Shaping a Nanobody Against a PqqD Family Protein

How does a binder grip a site where greasy side chains sit among lysines, histidines and an aspartate? Burying hydrocarbon is favorable, but polar groups that lose their water need new partners. That was the problem posed by the strands and helices of our target, a PqqD family protein from Bacillota.

The target sequence was: MKKNNNVISENYLERKPARPEGISWSADENGIVTLDIENTGAFNRIAQKLLKKPKVTHIHLDEIGSFVWPLLDGEKNIIELGKEVEKHFGEKANPLYERLAKYFQILDSYHFVEWK

The starting nanobody, numbered sequentially along its chain, was: DVQLVESGGGLVQPGGSLRLSCAYSGSTSRIDAVDWYRQAPGKERELVAGIGIRGDLLADSTNYADSVKGRFTISRDSAKNTVYLQMNSLKPEDTAVYYCNANVKLPGMSIEYWGQGTQVTVSS

Predicted structure:
Amino acid sequence: MKKNNNVISENYLERKPARPEGISWSADENGIVTLDIENTGAFNRIAQKLLKKPKVTHIHLDEIGSFVWPLLDGEKNIIELGKEVEKHFGEKANPLYERLAKYFQILDSYHFVEWK
Amino acid sequence: DVQLVESGGGLVQPGGSLRLSCAYSGSTSRIDAVDWYRQAPGKERELVAGIGIRGDLLADSTNYADSVKGRFTISRDSAKNTVYLQMNSLKPEDTAVYYCNANVKLPGMSIEYWGQGTQVTVSS
Repeated sequence: MKKNNNVISENYLERKPARPEGISWSADENGIVTLDIENTGAFNRIAQKLLKKPKVTHIHLDEIGSFVWPLLDGEKNIIELGKEVEKHFGEKANPLYERLAKYFQILDSYHFVEWK
Repeated sequence: DVQLVESGGGLVQPGGSLRLSCAYSGSTSRIDAVDWYRQAPGKERELVAGIGIRGDLLADSTNYADSVKGRFTISRDSAKNTVYLQMNSLKPEDTAVYYCNANVKLPGMSIEYWGQGTQVTVSS
């Protein structure tokens, strides 16, 4: 399903995304980033004592998302990040700001982004 | 969110049989395939079998590691949201923790889910 008519507010693009502290991540030999989600909290600590190790969920970012992830420092807004993406990927990144907005919306829903 | 729960592991003699189950639940409409992996002590996790569960009219596709072809059969019951691994003619080399795995594709990323695993021990 394709969404290309959503209005992206100027306030949203001016937000400055940052990586939250404590999120584990790695990049493979091709630069593809994987984020690791561990179950945490009091229930999970009890489960670790009574059961085997907790389940870990992996999020595999695509090429553009992997490029952006290390740049999230709370100093650049989404417009500035988009300029870096366009410089590196050119037309391959189109439609640039719709893709970036969706990327951050998904990350935000998993609490993998903080806003400065 | 997707949850995968394995069951059916146990202790069995060489030549015996077990059937493993992987029940999947939650936001499952975007799952394209369910795979079984196994990991023996001191070894890397390896693919055992996979089954495509796409929601189109095509028949489910299956694939198998060479070491299990002819002995293991993967299948699914879509009404029960469950994938089965029937393991026949078991050998001591099949001893491992068996894991169910699924991937959900989203715009710009994919999410990989694993179950907790179920122990299979083949010992005389």

The structures were computed, so every binding effect here is a prediction and none was measured. A script chose the replacements, applying each set to the best design so far, which I'll call the template.

1. We began in the binder's CDR3 loop with I111M+Y113M. Ile111 had touched target Ile59 and Tyr110, and Tyr113 had rested on target Thr57. For this mutant, predicted affinity improved, and it became the template. Met111 kept the old partners and added target Val56, while Met113 lay against target Pro54 and Val56. The pose shifted, bringing binder Leu4 to target Pro54, binder Met109 to target Leu107, and binder Glu112 into backbone hydrogen bonding with target Thr57. Flexible methionines may have let the loop settle better, though neither could be credited alone.

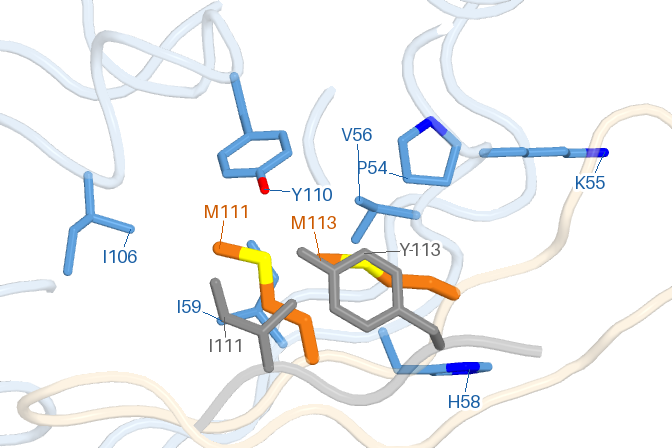
I111M+Y113M is shown near target Pro54, Val56, Ile59 and Tyr110, with old side chains gray, new ones orange and target residues blue. Throughout, dashed lines are the polar contacts of just the one model drawn; only those that persist from model to model count as bonds in the text.

2. Next came P107G+S110P. Binder Pro107 had touched target Lys102 and Ile106 on a helix, and Ser110 had paired its backbone with target His60. Compared with the template, these replacements produced far looser predicted binding. No reliable pose emerged. Proline lacks the amide hydrogen used in strand pairing, and glycine gives up both surface and stiffness, so either could have hurt.

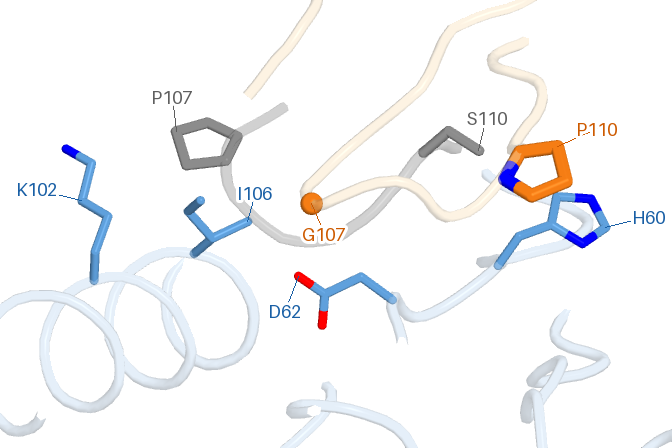
P107G+S110P is laid onto the template's pose beside target His60, Asp62, Lys102 and Ile106.

3. E112Y replaced a glutamate that paired its backbone with target Thr57 and His58 and also hydrogen-bonded to His58 and His60. With tyrosine swapped in, the binder ended up much weaker in the prediction, and its placement was uncertain. Perhaps a bulky, rigid ring fitted poorly beside those histidines.

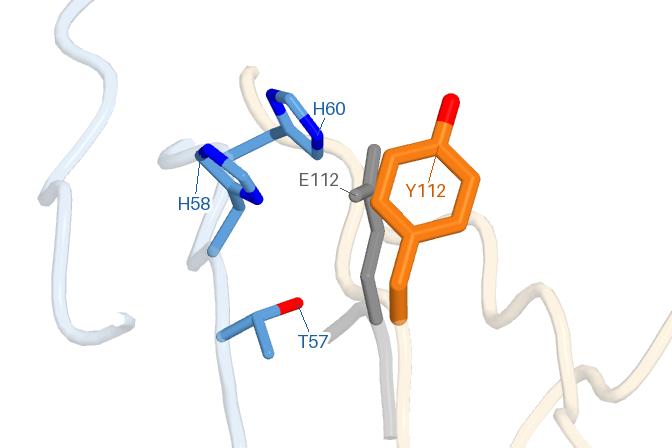
E112Y is overlaid on the template's pose near target Thr57, His58 and His60.

4. L106F+M109F changed two hydrophobic CDR3 residues. Leu106 had touched target Ile106, while Met109 had nestled among target Ile59, Leu61, Tyr103, Ile106 and Leu107, between strand and helix. This mutant was expected to bind far less strongly. It gave no dependable structure. An aromatic ring may have crowded the interface, but this pair alone could not say which.

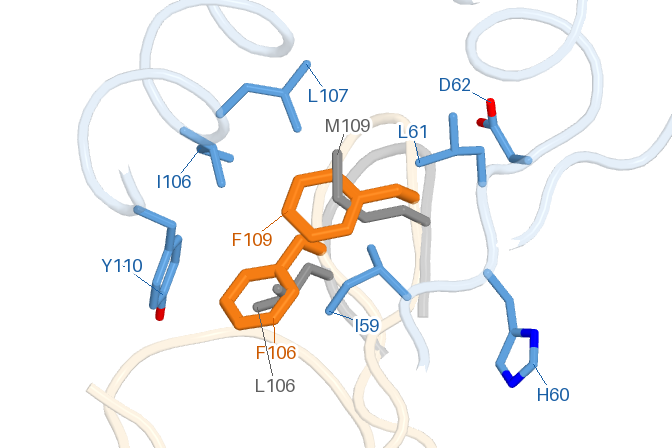
L106F+M109F appears with target Ile59, Leu61, Ile106, Leu107 and Tyr110.

5. L106I+S110F altered the leucine beside target Ile106 and the serine paired with target His60. With these replacements, the modeled complex seemed far more loosely bound, and its contacts could not be trusted. Branching near the backbone at binder position 106, or a large ring at 110, might have disturbed the loop.

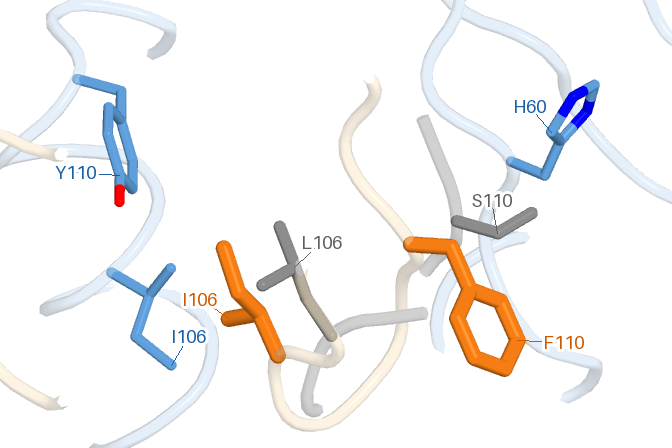
L106I+S110F is shown beside target His60, Ile106 and Tyr110.

6. T28S+E112L combined a CDR1 threonine that had no lasting target contact with the glutamate facing the target's histidines. Predicted affinity held about steady, and the template stayed. Leu112 lost the side-chain hydrogen bonds but kept the backbone pairing with target Thr57 and His58, and binder Trp114 gained a hydrogen bond to Thr57. This suggested that the backbone at position 112 mattered more than the charge.

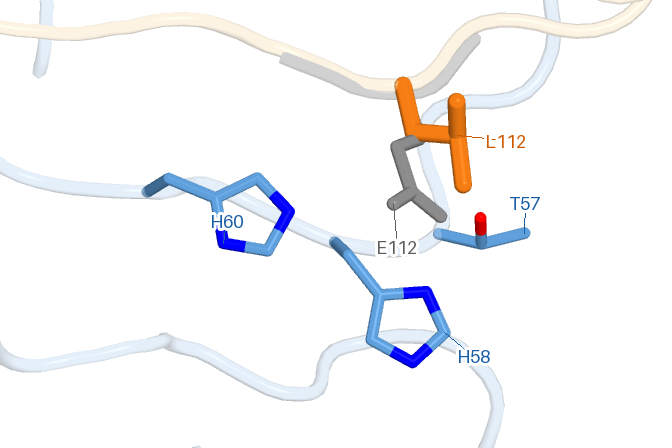
E112L appears beside target Thr57, His58 and His60.

7. M109S+E112L repeated that glutamate replacement and also changed the methionine lodged between the target's strand and helix. Against the template, the pair produced much looser computed binding, with no trustworthy pose. Since E112L had just been tolerated, suspicion fell on Ser109, probably too short and polar to fill a hydrophobic pocket.

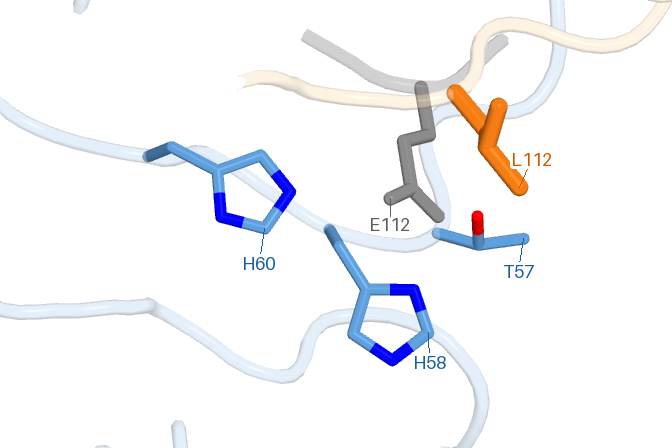
E112L is laid onto the template's pose near target Thr57, His58 and His60.

8. I53L changed a CDR2 isoleucine that made no steady contact with the target. With leucine swapped in, the nanobody was predicted to bind much like the template, which was retained. Leu53 found no regular partner either, as one might expect for a conservative change away from the interface.

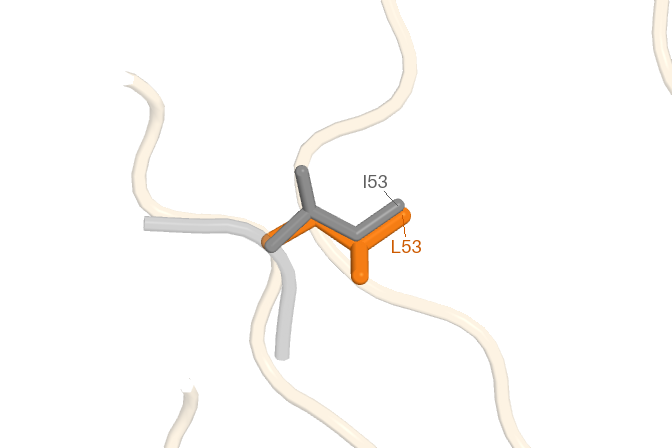
I53L is shown with no target residue close enough to draw.

9. P107F+M113E replaced the proline against target Lys102 and Ile106 and the methionine against target Pro54 and Val56. The mutant was predicted to bind far less strongly and could not be placed with confidence. A carboxylate on a nonpolar patch could have been costly, as could exchanging a compact proline for phenylalanine.

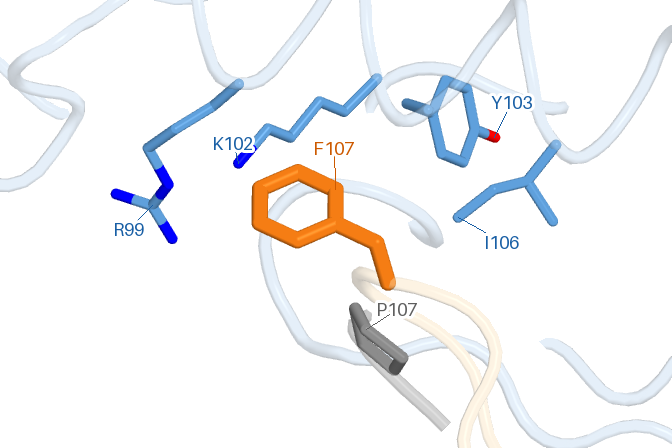
P107F appears with target Arg99, Lys102, Tyr103 and Ile106.

10. M109H changed only the methionine surrounded by target Ile59, Leu61, Tyr103, Ile106 and Leu107. With histidine there, the computed complex seemed much more loosely bound. Its geometry was unresolved, but the loss belonged to this position. The pocket apparently preferred a pliable, nonpolar chain to a stiff, polar ring.

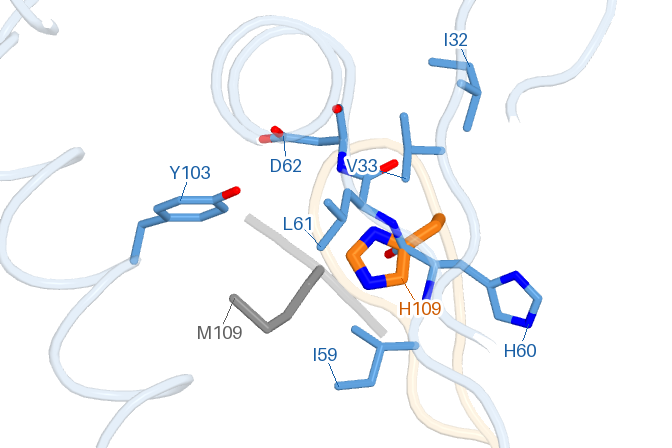
M109H is overlaid on the template's pose among target Ile59, His60, Leu61 and Tyr103.

11. L106F, now alone, replaced the leucine touching target Ile106. For this mutant, modeled affinity improved, and it became the template. Phe106 kept that contact and reached target Tyr110, although binder Pro107 lost touch with target Ile106. The broader ring probably covered more of the helix's hydrophobic face. In hindsight, M109F was the likely liability in mutant 4.

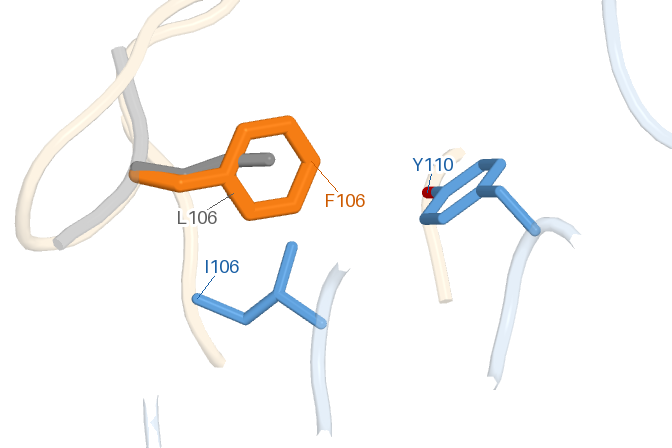
L106F is shown beside target Ile106 and Tyr110.

12. G108R+S110Y changed residues whose backbones hydrogen-bonded to those of target Asp62 and His60, respectively. Relative to the template, they produced far looser predicted binding. Yet the backbone bonds survived. Arg108 formed a salt bridge with target Asp62 and touched Ile64 and Tyr103, while the new tyrosine leaned on His60. The arginine also approached target Arg99, so charge repulsion, or strain from replacing glycine and adding bulk, may have outweighed the new contacts.

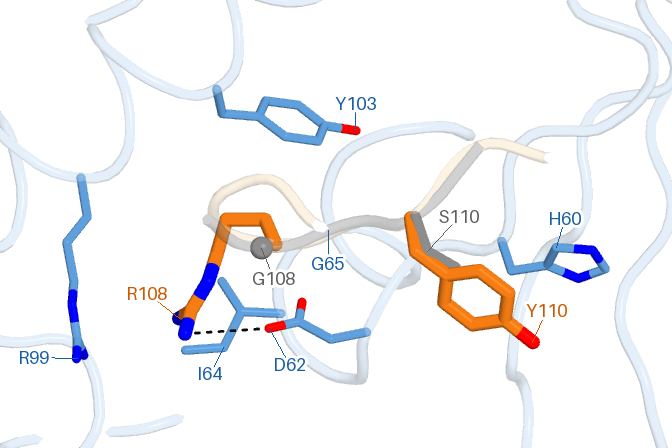
G108R+S110Y appears with target His60, Asp62, Ile64, Arg99 and Tyr103.

13. G55P+S110T joined a CDR2 glycine lacking steady target contact with the serine paired to target His60. With both swapped in, the binder ended up stronger in the prediction, and both were carried forward. Pro55 found no lasting partner, Thr110 kept the backbone bond, and binder Pro107 regained target Ile106. These contacts explained little. Threonine may have favored an extended strand, or proline may have stiffened CDR2.

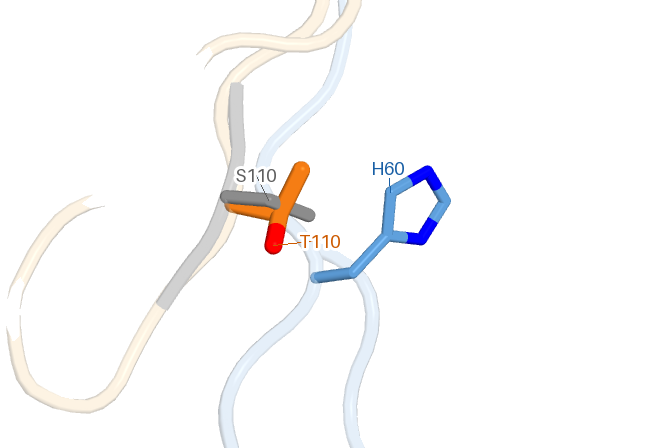
S110T is shown next to target His60.

14. P107L+T110P replaced the proline touching target Lys102 and Ile106 and the threonine paired with target His60. This mutant was expected to bind much less strongly, and no convincing arrangement was found. As in mutant 2, proline at binder position 110 plausibly broke the strand pairing, but both mutants also lacked Pro107.

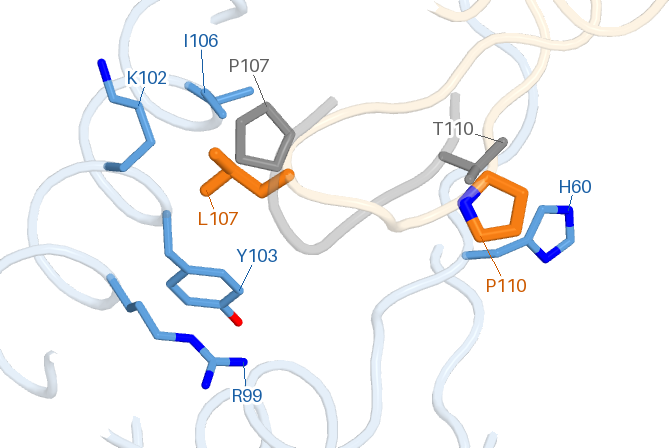
P107L+T110P is laid onto the template's pose near target His60, Lys102, Tyr103 and Ile106.

15. G108N+M111R changed the glycine bonded to target Asp62 and the methionine against target Val56, Ile59 and Tyr110. With this pair, the modeled complex seemed far more loosely bound and had no well-defined pose. Burying arginine's charge among those side chains was a plausible cause, though losing glycine's backbone freedom could have contributed.

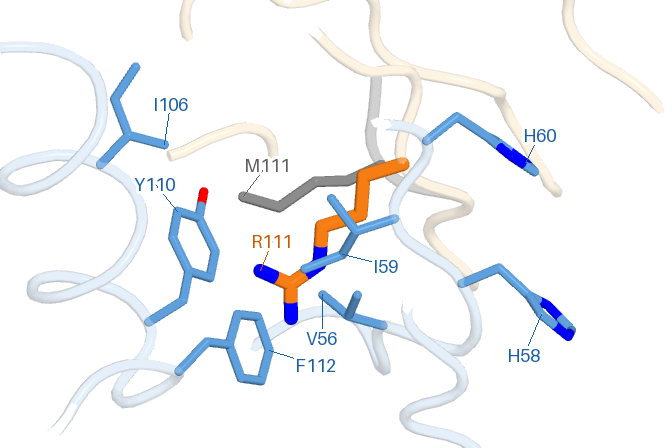
M111R is overlaid on the template's pose near target Val56, Ile59, Tyr110 and Phe112.

16. M113S shortened a methionine that by now touched target Tyr110 as well as Pro54 and Val56. For this mutant, predicted affinity declined sharply. No contacts could be assigned reliably, but a small hydroxyl-bearing side chain presumably left that nonpolar patch uncovered.

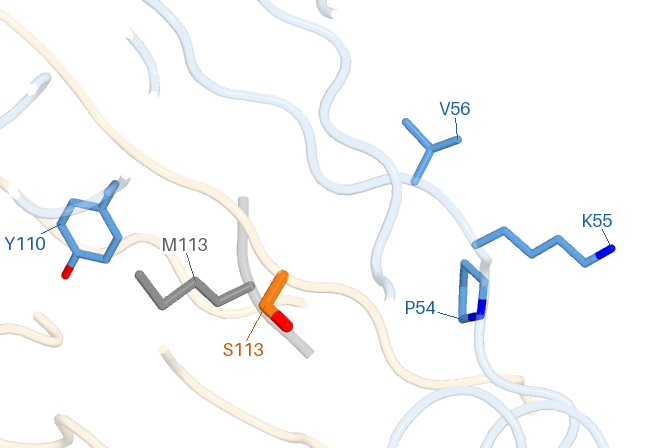
M113S appears with target Pro54, Lys55, Val56 and Tyr110.

17. E112P replaced the glutamate that lay against target His58 and paired its backbone with Thr57 and His58. Compared with the template, it produced much looser computed binding, leaving the pose in doubt. Leucine had preserved the pairing here, whereas proline, unable to donate a backbone hydrogen bond, probably disrupted it.

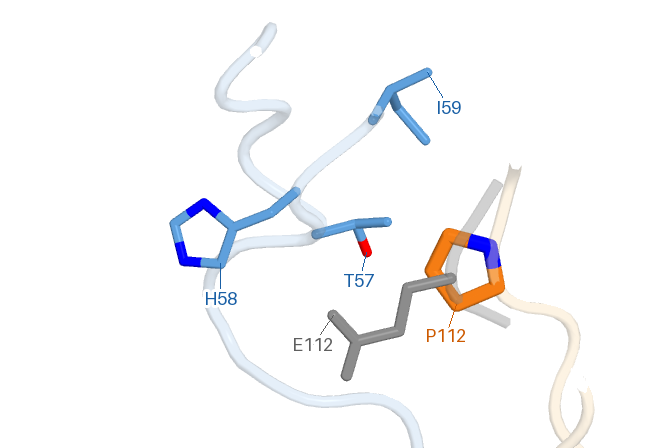
E112P is shown beside target Thr57, His58 and Ile59.

18. T110H+E112H changed the residues paired with target His60 and with target Thr57 and His58. With the histidines swapped in, the binder ended up far weaker in the prediction. The backbone pairing persisted, His110 touched target His60, and His112 touched target His58 and His60, hydrogen-bonding to the latter. Binder Gln3 even gained a hydrogen bond to the backbone of target Lys52. The contacts did not explain the loss, although clustering histidines may have carried a crowding or desolvation cost.

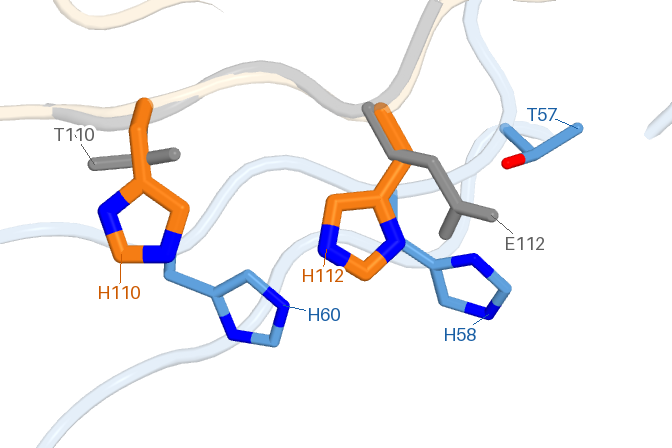
T110H+E112H appears with target Thr57, His58 and His60.

The best design overall was mutant 13, which carried G55P+L106F+S110T+I111M+Y113M and was predicted to bind far more strongly than the starting nanobody.

Its sequence was: DVQLVESGGGLVQPGGSLRLSCAYSGSTSRIDAVDWYRQAPGKERELVAGIGIRPDLLADSTNYADSVKGRFTISRDSAKNTVYLQMNSLKPEDTAVYYCNANVKFPGMTMEMWGQGTQVTVSS

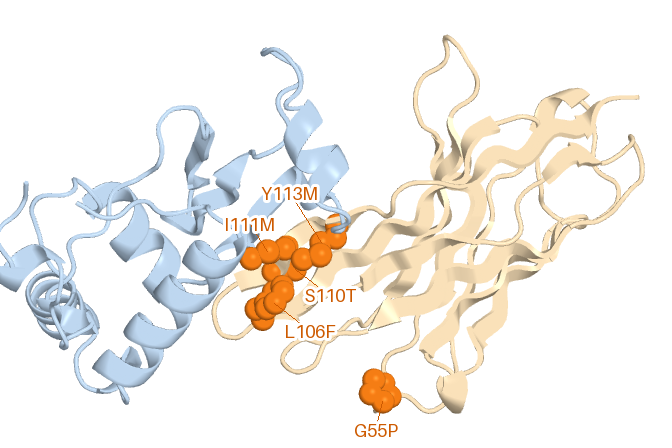
The whole final complex is shown with the target pale blue, the binder pale orange and the side chains that differ from the start as orange spheres.

So what did this target want? The predictions favored a CDR3 running alongside the target's strand, with the backbones of binder Gly108, Thr110 and Glu112 bonded to target Asp62, His60, His58 and Thr57. In the confidently modeled final interface, framework Trp114 extended that pairing to target Lys55. Along this stretch, the favored choices were glycine at 108, a small residue such as threonine or serine at 110, and glutamate or leucine at 112.

The predictions also favored hydrophobic side chains around that backbone. Binder Phe106 and Pro107 covered the target's helix, Met109 filled the pocket between strand and helix, and Met111 and Met113 covered the patch formed by target Pro54, Val56, Ile59 and Tyr110. They argued against polar residues at binder positions 109 and 113, and against proline or tyrosine at 112. With less certainty, because the replacements came in pairs, they also disfavored phenylalanine at 109, proline or aromatic rings at 110, a positive charge at 111, and giving up Pro107 or Gly108.